A minibinder against a DUF2591 domain-containing protein

The surface that this minibinder covered on its target, a DUF2591 domain-containing protein, spanned strands, loops and parts of helices, mixing methionines and aromatic rings with charged side chains. The 72-residue binder met it through helices 2 and 3. All structures and effects on binding here were computational predictions, and none was measured.

Target sequence: MSMIESVEVRINDLSGRALDWAVAEADGLMPYPFKGEFLVLDGKTNAPLPKFSTDWAQGGPLRDNYDVGIEPGVPDGIPYAYVPGRDLDGSRGETALIALCRAIVSAKFGGFVKVPAVLVGGVV

Starting binder: MRRDYRRAVEEYLERVKRLLDPEEFERHKELFEVFVEILLENLDDEEFDRSLYDTMAIQEDQFARMAAVRRQ

In silico complex, binder last:
Amino acid sequence: MSMIESVEVRINDLSGRALDWAVAEADGLMPYPFKGEFLVLDGKTNAPLPKFSTDWAQGGPLRDNYDVGIEPGVPDGIPYAYVPGRDLDGSRGETALIALCRAIVSAKFGGFVKVPAVLVGGVV
Amino acid sequence: MRRDYRRAVEEYLERVKRLLDPEEFERHKELFEVFVEILLENLDDEEFDRSLYDTMAIQEDQFARMAAVRRQ
Repeated sequence: MSMIESVEVRINDLSGRALDWAVAEADGLMPYPFKGEFLVLDGKTNAPLPKFSTDWAQGGPLRDNYDVGIEPGVPDGIPYAYVPGRDLDGSRGETALIALCRAIVSAKFGGFVKVPAVLVGGVV
Repeated sequence: MRRDYRRAVEEYLERVKRLLDPEEFERHKELFEVFVEILLENLDDEEFDRSLYDTMAIQEDQFARMAAVRRQ
């Protein structure tokens, strides 16, 4: 049986570990499933798939790497982020970090991306 | 059954080479070769075939999407 079934997801619906997977691909890491876990390769080192969209220590450096503009959405707005010169409308998210991650993925892959289906169910 | 994966990997890398710029391609090729070694060391033949071919399909599709965005 195939270990990976992939589904196409709109970037604006992407969250959680599926979003983290897509960020890894956009960032040039190689995410892959391994014995019930999701890992990334970076050079010759593997590690757990980073929590880009939920942990500022892991996702925050992406702001500077991609020159992402972030609007916090205060007071009553929705956070949004954009990669300069790529997307005039930007990407929205429940948090600024989610918006940041979506903007990076969108700049690389457009409005849709394929991710492992098991990650879309919100597990992990 | 473990297929002759070497030819399939070569063909995959040639297709991907046309989708990425030279630096991105060389980085991916290096990572992918390490990935294949990890699979060879840790998976039986059936698991290896599934993981290798599924990963090639997913990666190529993603690179094709990225290349299409750049052409716009």

Each variant was made from the current lead, initially the starting binder, and compared with it. Mutations always refer to the binder.

With p.Glu46Ala, predicted affinity was maintained. Neither side chain made steady target contact from this helix 3 position, and the starting binder remained the current lead.

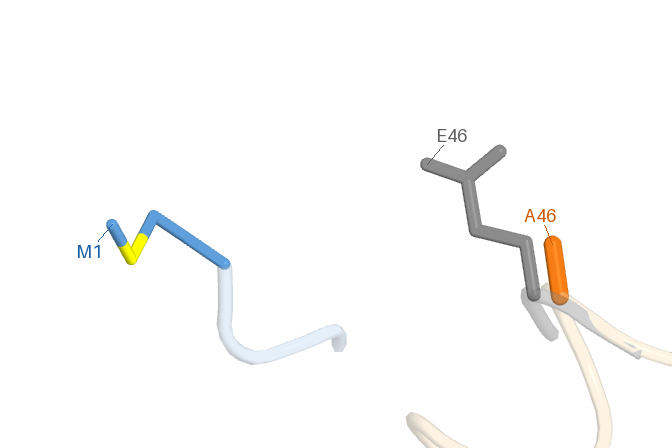
The p.Glu46Ala site with target Met1, showing the old side chain in gray, the new in orange and the target in blue. Dashes in these pictures mark polar contacts in a single prediction; the description keeps to bonds found in a majority of the models.

The sequence containing p.Asp54Gly was predicted to bind far more tightly and became the current lead. In helix 3, aspartate had hydrogen-bonded to target Ser2, whereas glycine only grazed target Met3 and Ile4. Binder Tyr53, Ile58 and Gln62 gained packing against target Met3, Ser6 and Val113, respectively. Removing the side chain may have let the helix settle closer, outweighing glycine's usual cost to helix stability.

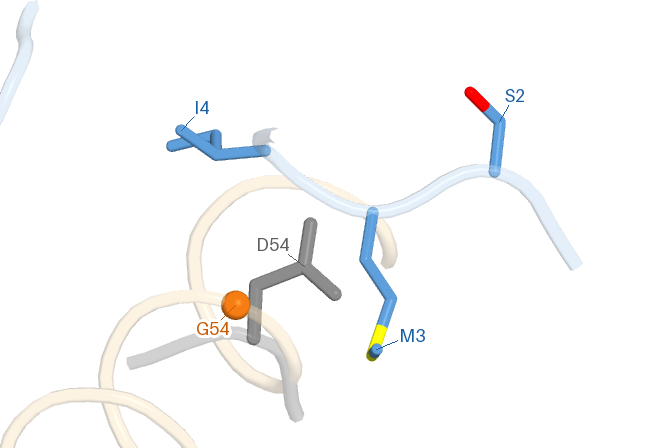
The p.Asp54Gly site with target Ser2, Met3 and Ile4.

If p.Arg50Val were made, binding would probably be untouched. In helix 3, valine kept arginine's packing against target Ser2 and Ile4 but lost that with Met3, apparently at little cost. It was not retained.

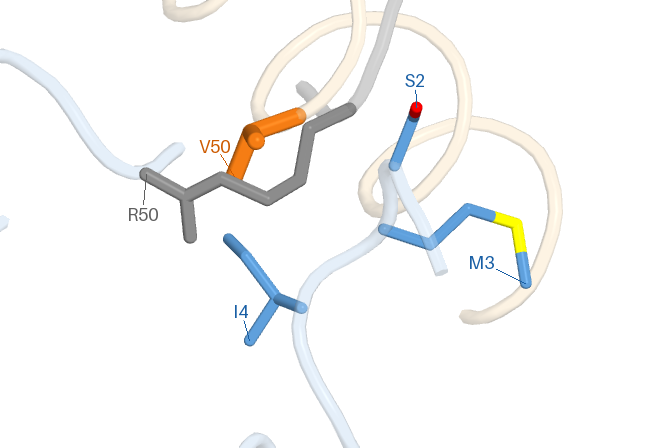
The p.Arg50Val site with target Ser2, Met3 and Ile4.

With p.Gln62Asn, predicted affinity improved, and the mutation was carried forward. The shorter amide in helix 3 preserved hydrogen bonds to target Glu25 and the Lys114 backbone. Its packing shifted from target Val113 to Lys114, which binder Ile58 now also contacted. Making the same bonds with a less flexible side chain may have helped.

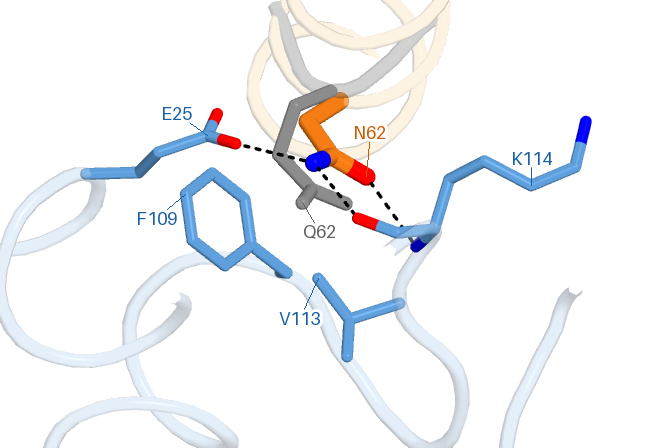
The p.Gln62Asn site with target Glu25, Phe109, Val113 and Lys114.

The variant containing p.Leu39Arg was predicted to bind far more loosely and was discarded. Leucine in helix 2 had brushed target Phe34. Arginine hydrogen-bonded to the backbone of target Pro33, but binder Asn42 lost its backbone hydrogen bond to target Lys35, and binder Ile38 lost contact with target Leu41. Accommodating a long, charged side chain plausibly disturbed its neighbors.

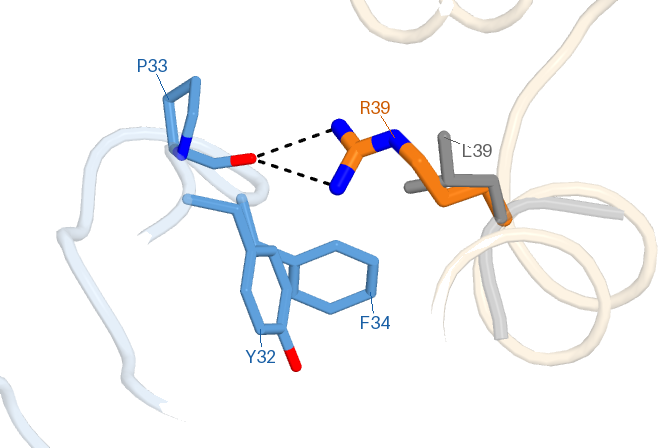
The p.Leu39Arg site with target Tyr32, Pro33 and Phe34.

If p.Ser51Trp and p.Ile58Leu were made together, binding would be expected to hold steady. In helix 3, tryptophan packed against target Pro33, which serine had only grazed, while leucine exchanged target Trp21 for Val115. Binder contacts with target Phe34 and Lys35 were lost, perhaps offsetting any gain. Neither mutation was kept.

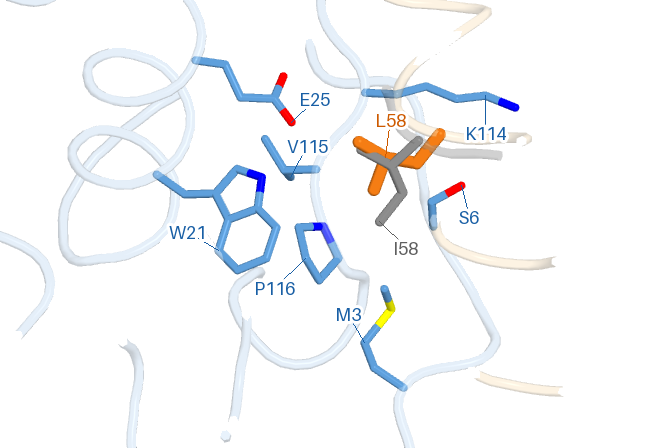
The p.Ile58Leu site with target Ser6, Trp21, Lys114, Val115 and Pro116.

With p.Tyr53Glu and p.Gln59Asn, both in helix 3, computed affinity was maintained. Glutamate gave up tyrosine's packing against target Met1 and Met3, while asparagine, like glutamine, only skimmed target Glu25 and Met30. Contacts elsewhere came and went, and the current lead stood.

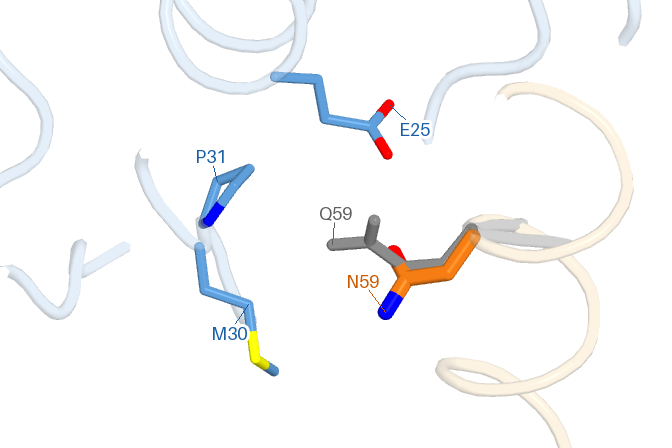
The p.Gln59Asn site with target Glu25, Met30 and Pro31.

The sequence containing p.Arg27Tyr and p.Asp61Tyr was predicted to bind far more loosely and was dropped. Binder Arg27 in helix 2 and Asp61 in helix 3 had formed salt bridges with target Asp42 and Lys114, respectively. Neutral tyrosines cannot replace those charge pairs, a plausible cause, but the variant could not be placed reliably and neither mutation was tested alone.

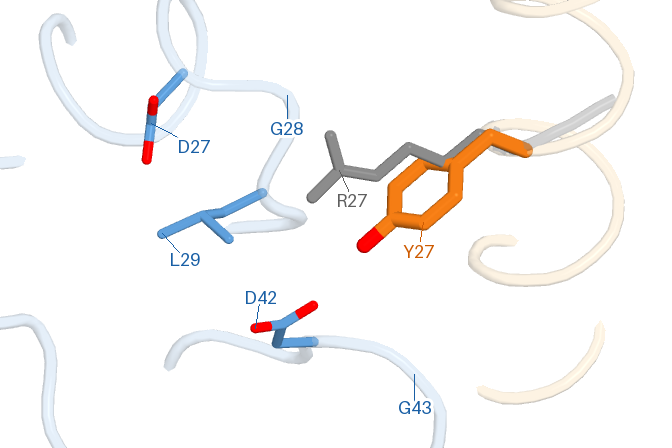
The p.Arg27Tyr site, overlaid on the earlier pose, with target Gly28 and Asp42.

If p.Leu31Met and p.Gln59Leu were made, binding would be expected to improve, and this variant became the current lead. Methionine in helix 2 kept leucine's contacts with target Met30, Leu41, Asp42 and Gly43. Binder Leu59 packed against target Glu25 and Met30, which glutamine had scarcely reached, and binder His28 also gained contact with Met30. Better burial of that methionine may explain the gain, though neither mutation could be credited separately.

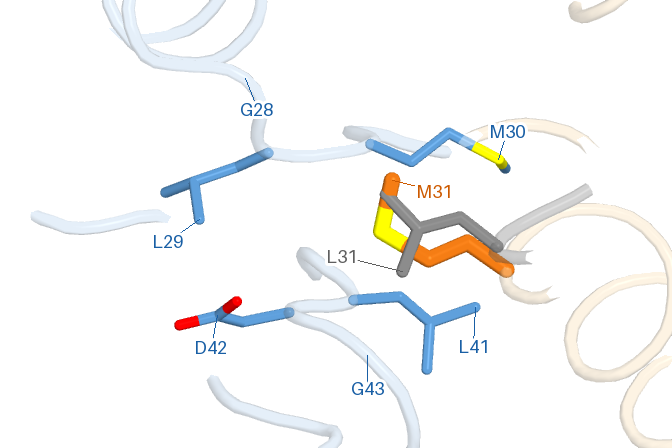
The p.Leu31Met site with target Met30, Leu41, Asp42 and Gly43.

With p.Leu59Ile, predicted affinity stayed about the same. Isoleucine lost contact with target Glu25 but kept Met30, suggesting that the hydrophobic contact mattered more. Leucine stayed.

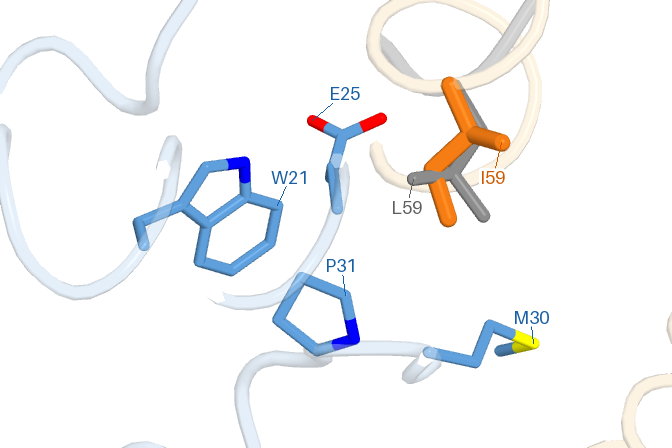
The p.Leu59Ile site with target Trp21, Glu25, Met30 and Pro31.

The variant containing p.Leu43Lys and p.Leu59Phe was predicted to bind far more loosely and was rejected. Binder Leu43, in a loop, had rested against target Phe34 and Lys35. Lysine there might have been repelled by Lys35, or phenylalanine might have crowded target Glu25 and Met30, but no dependable arrangement emerged to distinguish these possibilities.

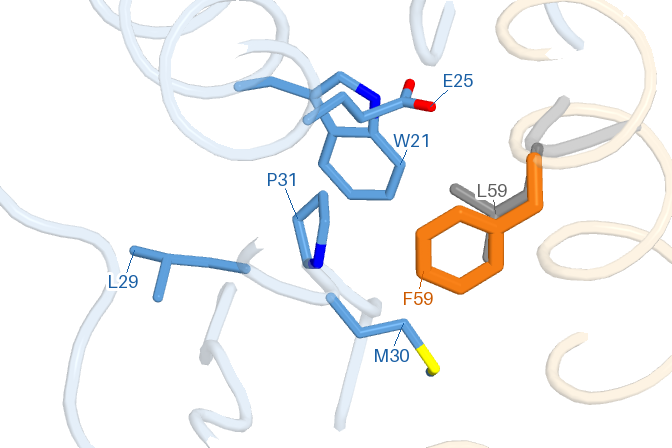
The p.Leu59Phe site, overlaid on the earlier pose, with target Trp21, Glu25 and Met30.

If p.Phe35Val were made, predicted binding would be essentially unaffected. Valine in helix 2 preserved packing against target Met30 and Tyr32 and added Leu41, so the aromatic ring appeared dispensable. The current lead was unchanged.

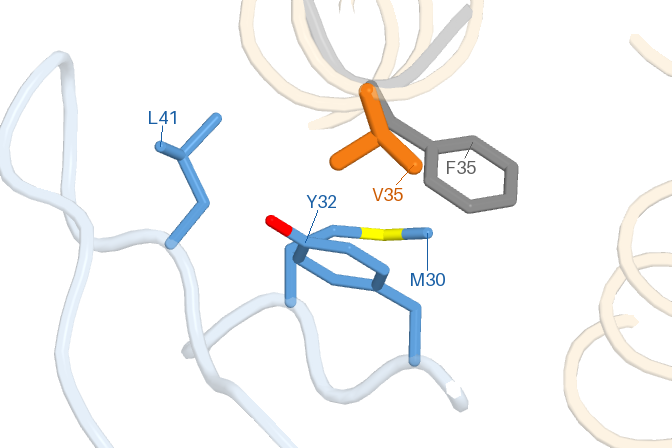
The p.Phe35Val site with target Met30, Tyr32 and Leu41.

With p.Glu47Tyr and p.Val69Gln, predicted affinity worsened greatly, and neither was kept. In helix 3, glutamate had lightly touched target Lys35, and valine had packed against target Phe109. A polar amide may suit that ring poorly, but the paired mutations and an uncertain modelled complex left the cause unresolved.

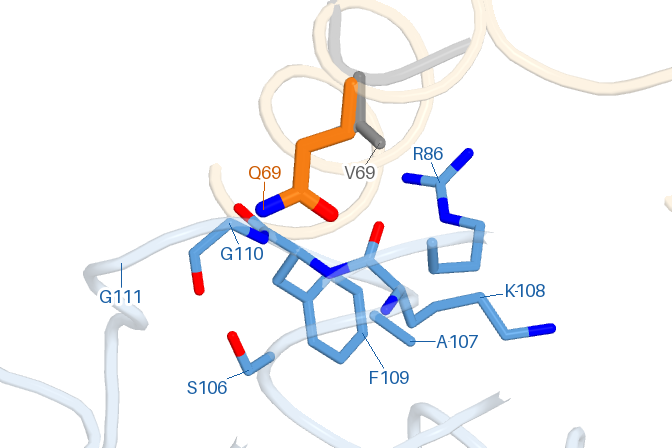
The p.Val69Gln site, overlaid on the earlier pose, with target Lys108, Phe109 and Gly110.

The sequence containing p.Tyr53Phe was predicted to bind about as tightly and was not adopted. Both rings lay against target Met3, suggesting that the hydroxyl contributed little.

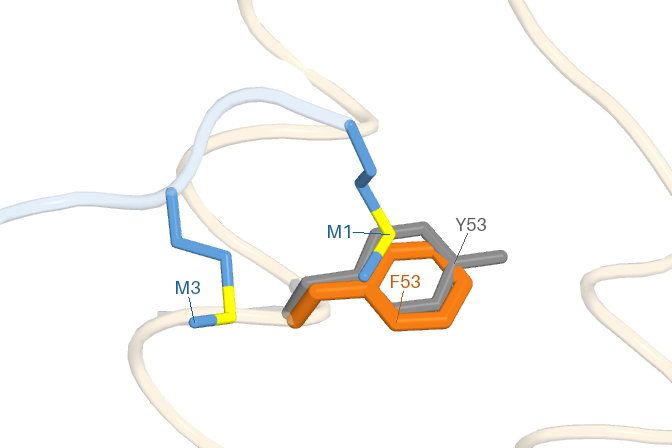
The p.Tyr53Phe site with target Met1 and Met3.

If p.His28Met were made, little change in binding would be expected. Methionine in helix 2 lost histidine's packing against target Met30 and found no steady replacement, so that contact seemed optional. Histidine remained.

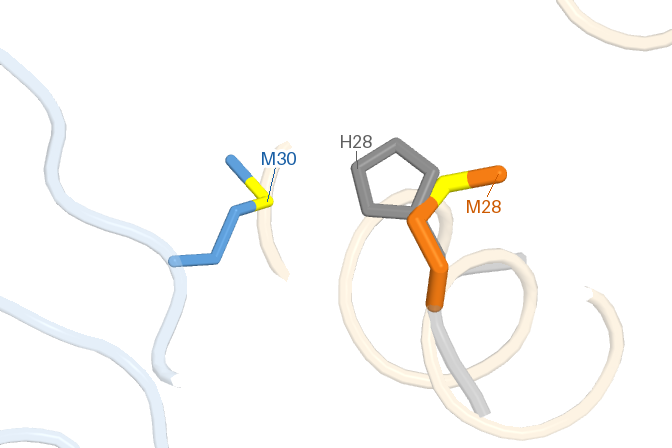
The p.His28Met site with target Met30.

With p.Met66Gln, computed affinity was maintained. Glutamine, similar in length, preserved this helix 3 position's packing against target Lys108 and Phe109. The current lead kept methionine.

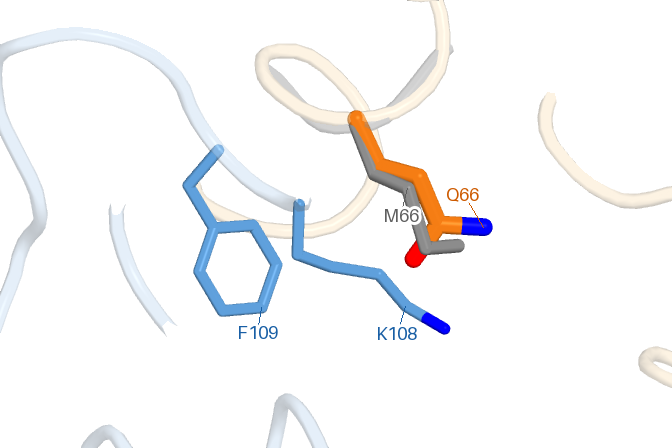
The p.Met66Gln site with target Lys108 and Phe109.

The variant containing p.Leu43Met was predicted to bind with similar tightness and was set aside. The loop residue lost contact with target Lys35 but still offered a hydrophobic partner to Phe34, which may have sufficed.

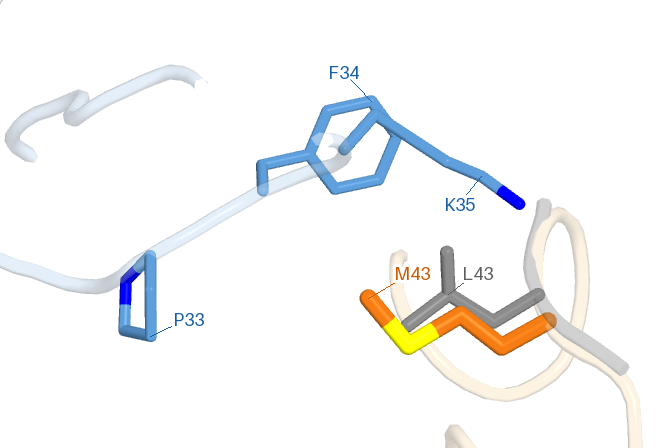
The p.Leu43Met site with target Pro33, Phe34 and Lys35.

If p.Ile58Phe were made, binding would be expected to suffer, so isoleucine stayed. The ring kept contacts with target Ser6, Trp21, Lys114, Val115 and Pro116 and added Glu25. However, binder Asn42 lost its backbone hydrogen bond to target Lys35, and binder Leu43 left target Phe34. Extra bulk may have shifted the binder, buying local contact at a distant cost.

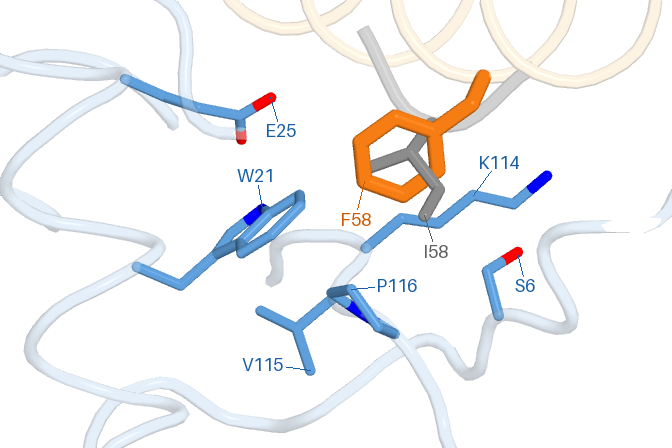
The p.Ile58Phe site with target Ser6, Trp21, Glu25, Lys114, Val115 and Pro116.

With p.Arg50Glu, predicted affinity held steady. A backbone-to-backbone hydrogen bond with target Ile4 gave way to packing against target Ser2 and Ile4. As with valine earlier, charge seemed unimportant here, and the mutation was not retained.

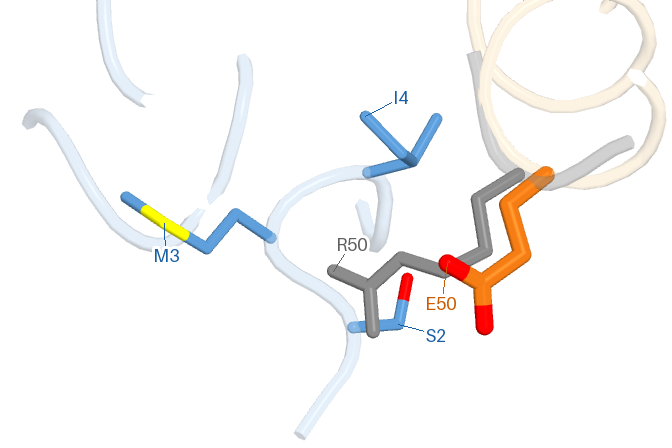
The p.Arg50Glu site with target Ser2, Met3 and Ile4.

The best design overall carried p.Leu31Met, p.Asp54Gly, p.Gln59Leu and p.Gln62Asn, and was predicted to bind far more tightly than the starting binder.

Final binder: MRRDYRRAVEEYLERVKRLLDPEEFERHKEMFEVFVEILLENLDDEEFDRSLYGTMAILEDNFARMAAVRRQ

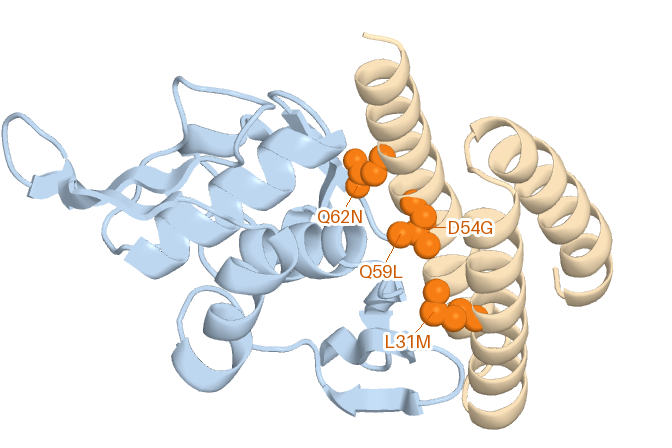
The whole final complex, with the target pale blue, the binder pale orange and side chains differing from the start as orange spheres.

Taken together, the predictions favored a hydrophobic face over target Met30, Tyr32, Phe34 and Leu41, supplied by binder positions 31, 35, 38, 43 and 59. Methionine at binder position 31 was favored alongside leucine at 59, where isoleucine served about as well. Elsewhere on helix 3, they favored glycine over aspartate at 54, a medium-sized aliphatic residue at 58, and asparagine at 62 to hydrogen-bond with target Glu25 and the Lys114 backbone. Binder positions 28, 35, 46, 50, 53 and 66 tolerated the substitutions tried.

The predictions also supported keeping the salt bridges of binder Arg27 and Asp61, keeping hydrophobic residues at 43 and 69, and avoiding phenylalanine at 59, although that evidence came from paired mutations. The clearest things to avoid in the binder were arginine at 39 and phenylalanine at 58, each of which gained contact locally while the predicted interface weakened as a whole.